The target was the immunity protein Imm1 from Cyanophyceae.

Target sequence: MFVLDLSVEKWVGPLDEGHLIDNPTWQQIESAICELDGKTKTLVTLGADEETYMTIGGGKGGKYIVSVTFDNIDFYNSVDRSLGSKMEKLVVGGQLGNYPAKISVDLQTALLAAQTFARSGELEESVTWENSESLAMVGSAR

Starting nanobody, numbered sequentially along the chain: DVQLQESGGGLVQAGGSLRLSCAASGSTLSNYVTGWWRQAPGKEREFVARISISGTIRLADSVKGRFTISIDSAENTLALQMNRLKPEDTAVYYCFAFFFINYWGQGTQVTVSS

Predicted complex (target, then binder):
């Protein structure tokens, strides 16, 4: 597969007892994403190298955010264009954060995006992607 | 959520130096991909420099050898040292931090006169 490592979190208080899985199977990746609960398991990272990776966060209420980069310069989020830019709270990376509703996607969308990226390093064509630059938060900058 | 405030911009002669600073509050910069973008009048925002979460630095080709980016973890600040400035470096410089979405400062003006 294109993805060479899988990083998962497991929060026990302030400590992350998660681990790295080298050369993961799709089944291991799928299970890690499905186990996201927005509490102790809030972030999964699919890595090809230091500069190329997909990050999937959330899990509470069936809501996930998905980010992809190929260079650590430009980042792309999956979006649901039927939703607006109102802010919603989500726990990702063990931290409560505020995120635009439109970057929240359901589990099926997150899994489809992850499968295409894990297999081929491509952005899934049936998913809508937007550059994170257009999703800026601070000062309502757009 | 992190809040970012830039400082250190100003007017400088070509060949001169400036040091930009970006103070962060609300969260620790080491949890983010952090860096600088710039925007000249009438142009699109242009990448300048970033530090990955693991500490790896990338600079735009146009500034390599002239600009240096760093984080001061104790002060929770991001810095951009700009040397051998050219008129084409004239722009508003924006500090950014990324974790699923971009967080931007308000910008600081750098003007390089010939």
């Amino acid at each position: 597969m294109f993805v060479l490592d899988l990083s998962v979190e497991k929060w026990v208080g302030p400590l992350d007892e998660g681990h790295l899985i080298d050369n993961p199977t799709w089944q291991q990746i799928e299970s890690a994403i499905c186990e996201l609960d927005g509490k102790t398991k809030t972030l999964v990272t699919l890595g090809a190298d230091e500069e190329t990776y997909m990050t999937i966060g959330g899990g509470k209420g069936g809501k996930y955010i998905v980010s992809v980069t190929f260079d650590n310069i430009d980042f792309y989020n999956s979006v649901d264009r039927s939703l607006g830019s109102k802010m919603e709270k989500l726990v990702v990376g063990g931290q409560l954060g505020n995120y635009p509703a439109k970057i929240s996607v359901d589990l099926q969308t997150a899994l489809l995006a992850a499968q295409t990226f894990a297999r081929s390093g491509e952005l899934e064509e049936s998913v809508t992607w937007e550059n994170s630059e257009s999703l800026a938060m601070v000062g309502s900058a757009r | 959520d992190v809040q970012l405030q830039e400082s250190g911009g100003g007017l400088v002669q070509a060949g001169g130096s400036l040091r930009l600073s970006c103070a962060a509050s609300g969260s620790t910069l080491s949890n983010y991909v952090t860096g600088w973008w710039r925007q000249a009048p009438g142009k699109e925002r242009e990448f300048v420099a970033r530090i990955s979460i693991s500490g790896t630095i990338r600079l735009a080709d146009s500034v390599k050898g002239r600009f240096t980016i760093s984080i001061d973890s104790a002060e929770n600040t991001l810095a951009l040292q700009m040397n051998r400035l050219k008129p084409e470096d004239t722009a508003v410089y924006y500090c950014f931090a990324f974790f699923f979405i971009n967080y931007w400062g308000q910008g600081t003006q750098v003007t390089v006169s010939s």

All structures and binding outcomes here were computational predictions, not experimental measurements.

The first trial changed the binder's Asn31 to Asp in CDR1 and Phe98 to Tyr in CDR3. Asn31 had no steady contact, while Phe98 rested against the target's Phe75 and Ser132. Predicted binding matched that of the starting design, which remained the current lead. Tyr98 kept both contacts and hydrogen-bonded to the target's Ser67, and Asp31 grazed its Gln95, without net benefit.

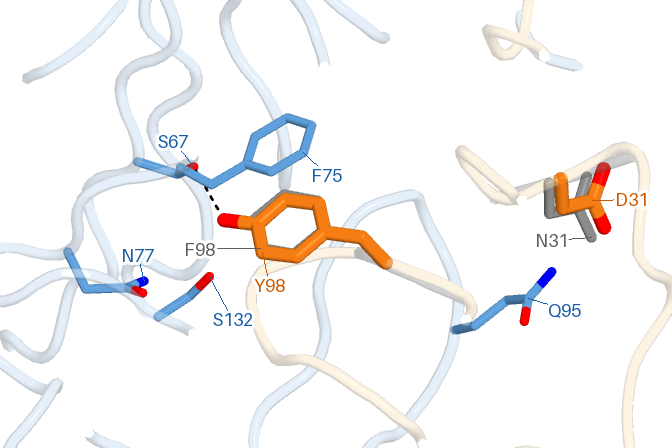
Asn31 to Asp and Phe98 to Tyr, with old side chains gray, new ones orange, and target residues, including Ser67, Phe75 and Gln95, blue. Dashes in these pictures mark polar contacts in a single prediction; the discussion ignores those that don't recur across predictions.

Next came Ile53 to Arg in CDR2 and Asn102 to Phe in CDR3. Ile53 had no lasting contact, and Asn102 hydrogen-bonded to the target's Ser132. With both changes, the complex was predicted to be more stable, and this became the current lead. Phe102 lay against the target's Phe75, Ser132 and Glu133, while Arg53 found no steady partner. The added aromatic packing may have helped, but neither change was isolated.

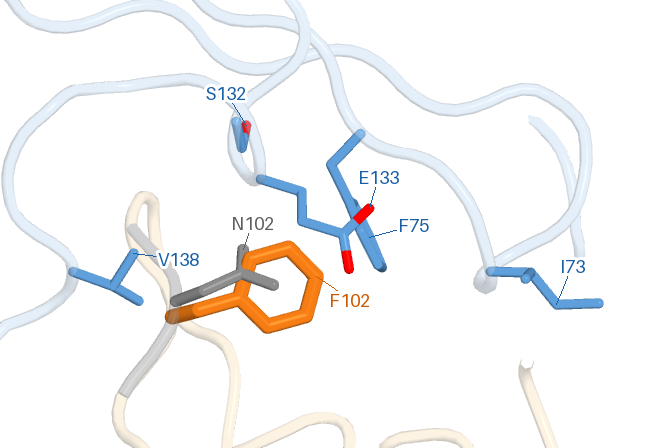
Asn102 to Phe near the target's Phe75, Ser132 and Glu133.

Phe100 to Trp altered a CDR3 residue enclosed by the target's Leu43, Thr55, Ile56, Ile65, Val66, Ser67, Val92 and Tyr99, with a backbone hydrogen bond to its Asn77. This yielded a far looser predicted binder than the current lead. No reliable pose emerged, but the larger ring system probably did not fit this mostly hydrophobic pocket.

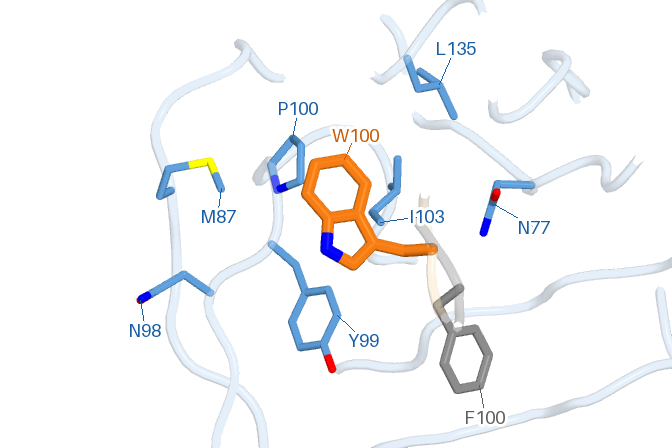
Phe100 to Trp with the target's Asn77, Tyr99 and Ile103.

Thr56 to Ser trimmed a CDR2 residue that hydrogen-bonded to the target's Glu50. The binder was predicted to hold more tightly, and Ser56 joined the current lead. It only brushed the target's Glu50 and Glu51, and the binder's Arg58 lost its salt bridge to Glu51, so the contacts did not explain the gain.

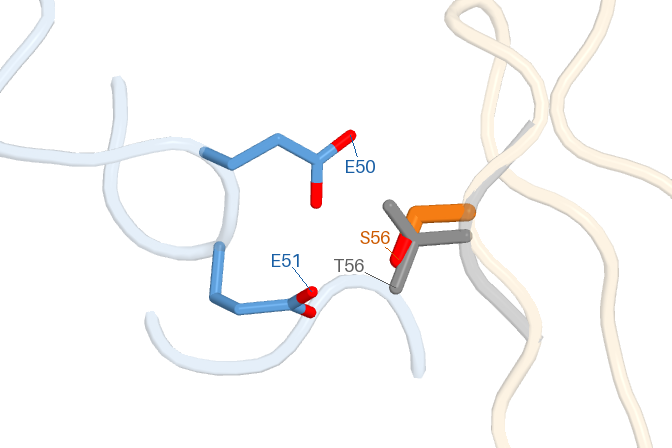
Thr56 to Ser beside the target's Glu50 and Glu51.

The following trial paired Ser56 to Asn, at that light contact, with Phe100 to Tyr in the pocket. The modelled complex was far less stable, and both were dropped. Asn56 hydrogen-bonded to the target's Glu50, and the Arg58 salt bridge returned. Tyr100 hydrogen-bonded to the target's Thr55 and Gly57 backbone but left its Ile56. Burying a hydroxyl may have cost more than those bonds repaid, though the pairing left the cause open.

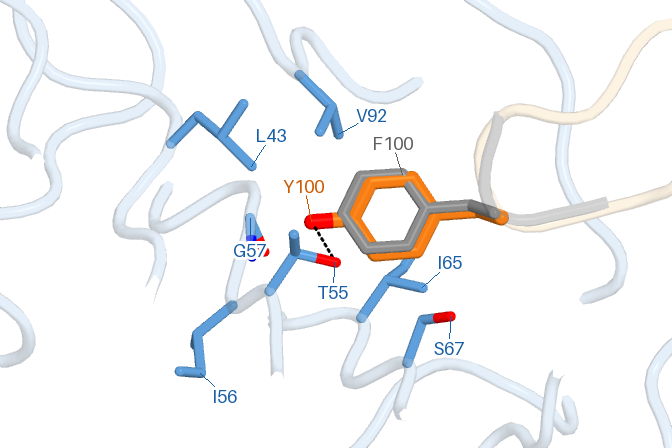
Phe100 to Tyr among the target's Thr55, Ile56 and Gly57.

Ile57 to Thr changed a CDR2 residue with no steady contact, and Phe102 to Ala removed the ring lying on the target's Phe75, Ser132 and Glu133. Together they gave a looser predicted binder than the current lead. Thr57 stayed uninvolved, Ala102 reached only the target's Met137, and the binder's Trp37 gained contact with its Ile73. Lost packing at 102 was a plausible cause, but Thr57 could also have contributed.

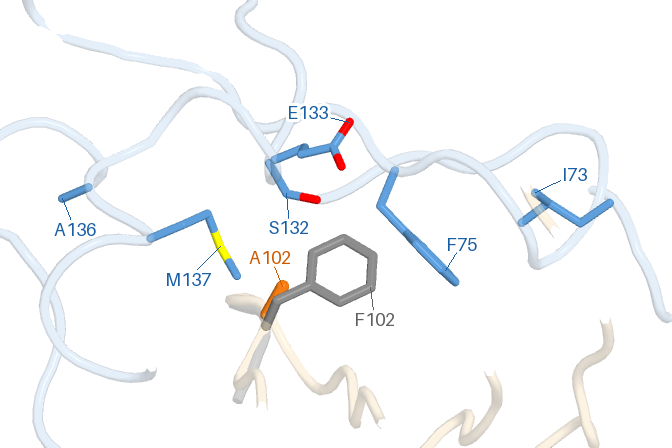
Phe102 to Ala near the target's Phe75, Glu133 and Met137.

Phe100 to Tyr and Phe102 to Tyr then added hydroxyls to the pocket ring and the ring beside the target's Phe75. Predicted binding was much weaker than the current lead's. Tyr100 repeated its hydrogen bonds but lost the target's Ile56 and Val66, while Tyr102 exchanged Phe75 for a hydrogen bond to the target's Ile73 backbone. Suspicion fell on Tyr100, now shared by two large losses.

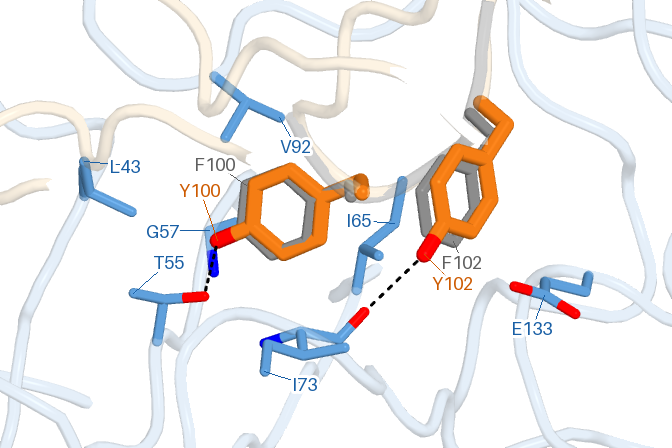
Phe100 to Tyr and Phe102 to Tyr with the target's Thr55, Gly57, Ile73 and Glu133.

Phe99 to Leu replaced the CDR3 ring that covered the target's Leu43 and Val92. The complex was expected to be less stable, so Phe99 stayed. Leu99 merely skimmed the target's Tyr99, suggesting that it lacked the reach to cover this hydrophobic patch.

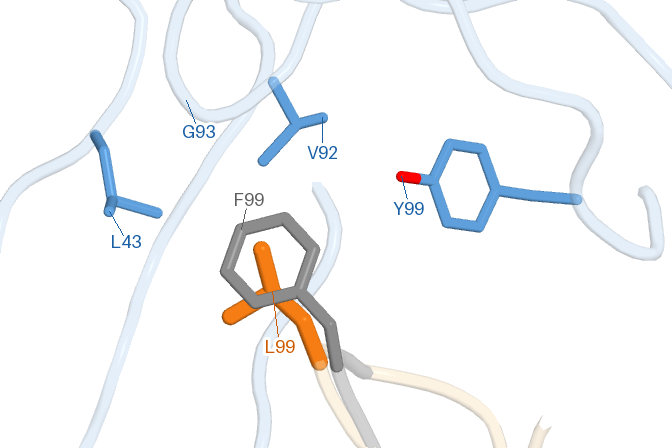
Phe99 to Leu near the target's Leu43, Val92 and Tyr99.

Arg58 to Phe changed a CDR2 residue in only slight contact with the target's Glu51 and Ile73. The resulting binder was computed to be about equivalent to the current lead, which was retained. Phe58 settled against Ile73, and the position seemed to accept either a charge or a ring.

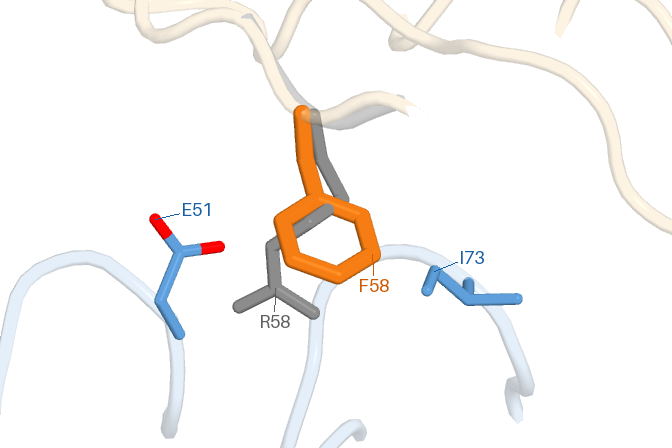
Arg58 to Phe beside the target's Glu51 and Ile73.

Ser52 to Asp, at a CDR2 position lightly touching the target's Glu50 and Asn72, was combined with Phe100 to Tyr in the pocket. The binder was predicted to hold far more loosely and was set aside. There was no dependable pose. Asp52 may have been repelled by the target's glutamates, but its effect could not be separated from that of Tyr100.

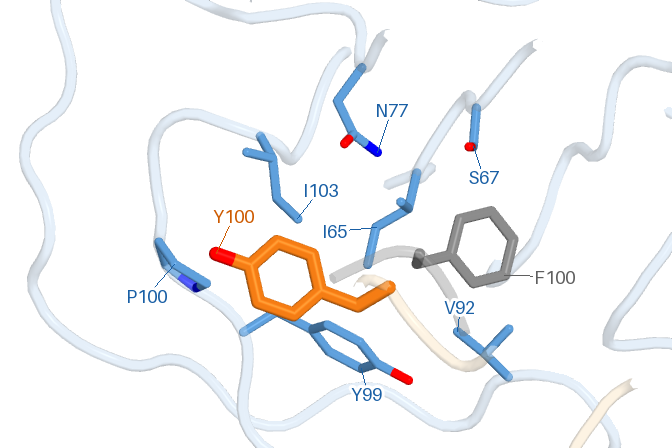
Phe100 to Tyr with the target's Ile65, Val92 and Tyr99.

Ser52 to Asn enlarged the same residue near the target's Glu50 and Asn72 without adding charge. The predicted complex was less stable, and Ser52 was kept. Asn52 hydrogen-bonded to the target's Glu51 and pressed against Asn72, so the extra bulk perhaps cost more than the contacts supplied.

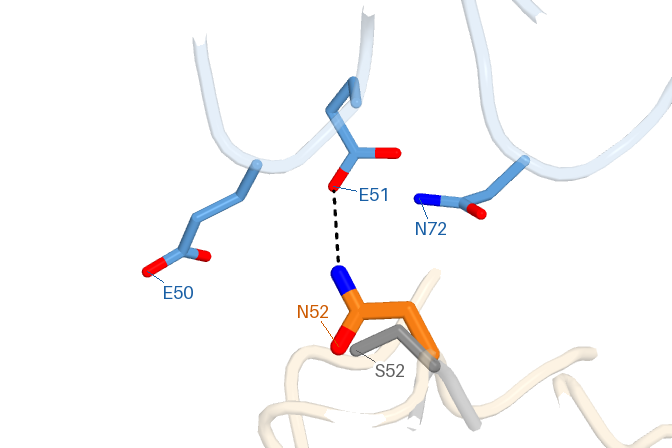
Ser52 to Asn among the target's Glu50, Glu51 and Asn72.

Ser54 to Lys replaced a CDR2 hydrogen-bond partner of the target's Glu50, while Phe102 to Asn removed the ring against its Phe75, Ser132 and Glu133. The pair gave a predicted equal of the current lead and was not adopted. Lys54 scarcely met Glu50, and Asn102 regained its hydrogen bond to Ser132. Either lysine's charge near the acidic loop offset a loss, or Phe102 mattered less than its packing implied.

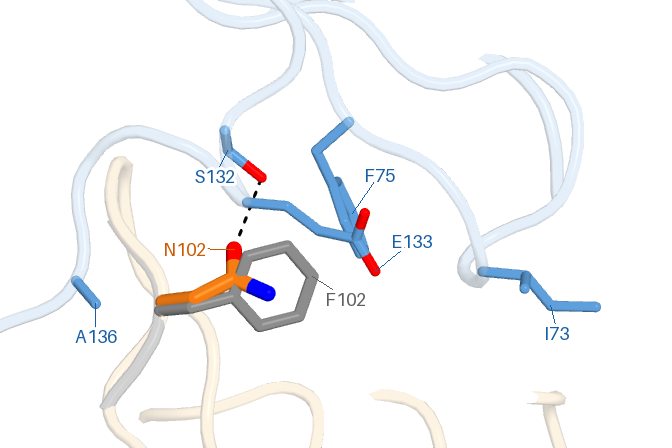
Phe102 to Asn near the target's Phe75, Ser132 and Glu133.

Phe99 to Leu and Phe100 to Pro removed both the ring over the target's Leu43 and Val92 and the ring in the pocket. Predicted binding was looser than the current lead's. Leu99 touched Leu43, while Pro100 kept the target's Ile65, Val92 and Tyr99 and the backbone bond to its Asn77. The binder's Arg45 lost a salt bridge to the target's Glu133. Since Leu99 alone had been unfavorable, proline's share was unclear.

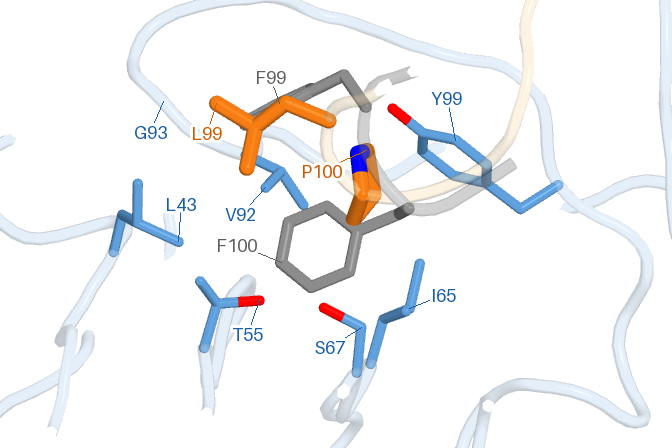
Phe99 to Leu and Phe100 to Pro with the target's Leu43, Ile65, Val92 and Tyr99.

Phe100 to Tyr was then made alone, in the pocket lined by the target's Ile56, Ile65 and Val66. The complex was predicted to be far less stable, and Phe100 stayed. The hydroxyl again bonded to the target's Thr55 and Gly57, contact with Ile56 and Val66 disappeared, and the binder's Phe99 came off the target's Leu43. The longer, more polar side chain probably disturbed the fit, and could account for the earlier Tyr100 losses by itself.

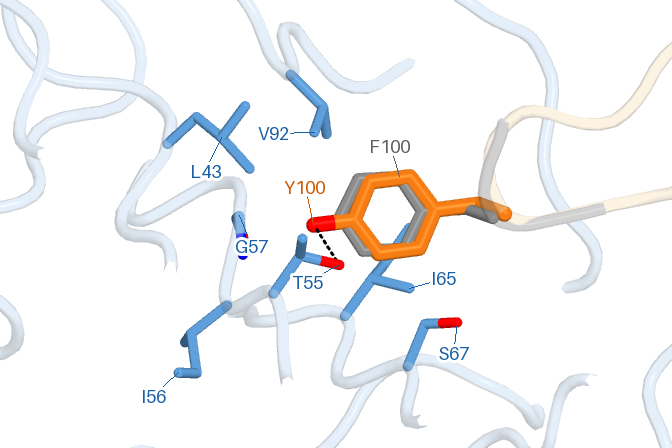
Phe100 to Tyr among the target's Leu43, Thr55, Ile56 and Gly57.

Phe98 to Leu replaced the ring resting on the target's Phe75 and Ser132. This produced a much looser predicted binder and was discarded. Leu98 kept Phe75 but lost Ser132. Given that tyrosine had been tolerated, the site appeared to need a flat aromatic side chain spanning both.

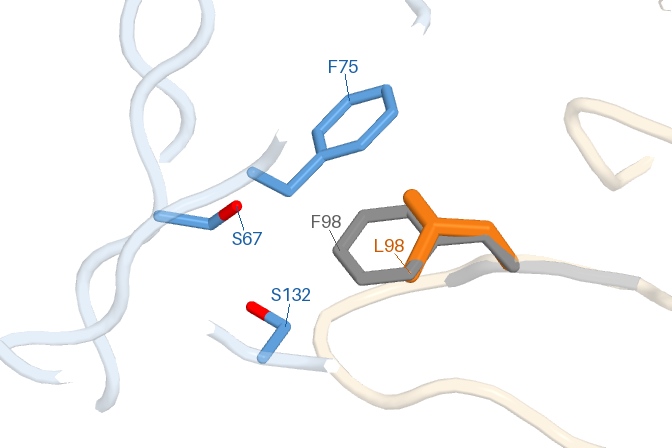
Phe98 to Leu beside the target's Phe75 and Ser132.

Ser52 to Gln put a longer amide where serine had skimmed the target's Glu50 and Asn72. Predicted binding fell far below the current lead's. Gln52 hydrogen-bonded to the Glu50 backbone and leaned on Asn72, but the binder's Arg50 lost its bond to the target's Asp71 backbone. The worsening from Asn to Gln suggested crowding.

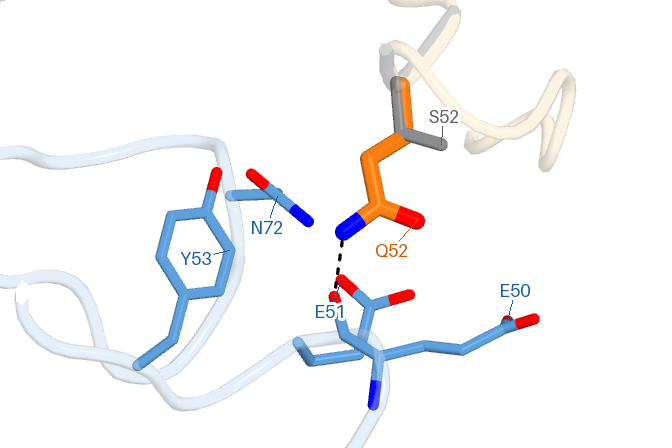
Ser52 to Gln among the target's Glu50, Glu51 and Asn72.

Phe99 to Val shortened the side chain covering the target's Leu43 and Val92. The modelled complex was far less stable, so the current lead stood. Val99 only grazed the target's Tyr99, and the binder's Phe100 lost the target's Ile56 and Val66. Valine fared worse than leucine, suggesting that bulk at 99 both covered the patch and helped seat its neighbor.

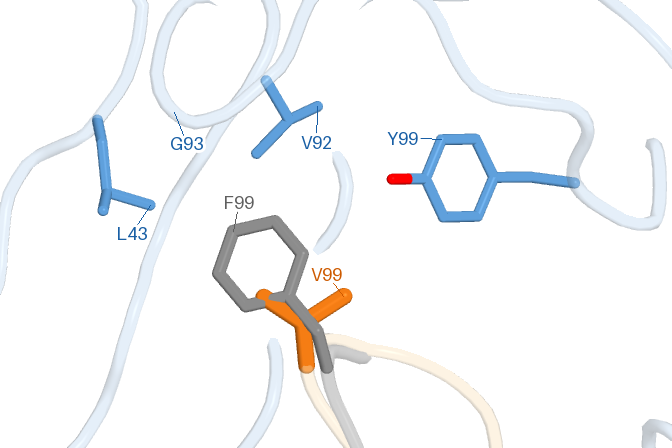
Phe99 to Val near the target's Leu43, Val92 and Tyr99.

Phe100 to Leu put a smaller, nonaromatic side chain into the pocket. The predicted binder was about equivalent to the current lead, which kept Phe100. Leu100 retained the target's Thr55, Ile65, Val92 and Tyr99 and the backbone bond to its Asn77, while the binder's Val33 gained the target's Asn72 and the Arg58 salt bridge returned. The pocket apparently needed a hydrophobic group that fitted, with no requirement for a ring.

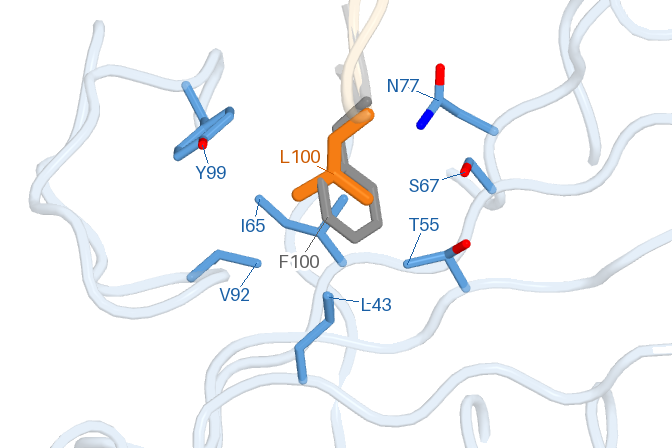
Phe100 to Leu among the target's Thr55, Ile65, Val92 and Tyr99.

The best design overall carried Ile53 to Arg, Thr56 to Ser and Asn102 to Phe. It was predicted to bind far better than the starting nanobody, with a confidently modelled interface.

Final sequence: DVQLQESGGGLVQAGGSLRLSCAASGSTLSNYVTGWWRQAPGKEREFVARISRSGSIRLADSVKGRFTISIDSAENTLALQMNRLKPEDTAVYYCFAFFFIFYWGQGTQVTVSS

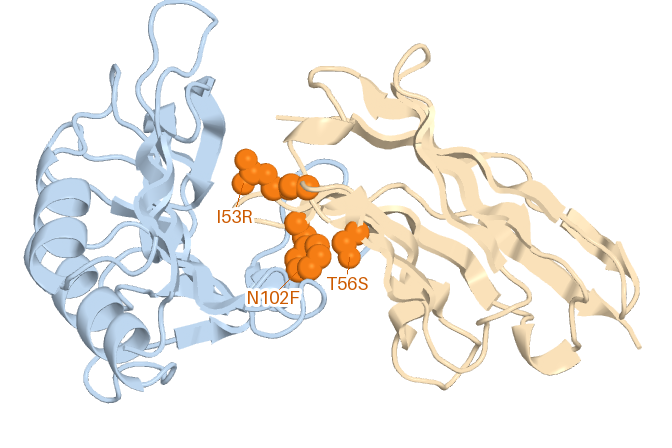
The final complex, with the target pale blue, the binder pale orange and the changed side chains as orange spheres.

Against this target, the predictions favored an interface carried by hydrophobic CDR3 residues. They called for an aromatic ring at binder position 98 against the target's Phe75 and Ser132, Phe at 99 over its Leu43 and Val92, and Phe or Leu at 100 in the pocket around its Ile65. Phe at 102 was reasonable, though its benefit was never isolated. Facing the target's acidic Glu50 and Glu51 loop, they favored small serines at binder positions 52 and 56, while 58 accepted Arg or Phe. The choices to avoid were Tyr or Trp at 100, smaller aliphatic residues at 98 or 99, and larger side chains at 52, even where they offered a new hydrogen bond.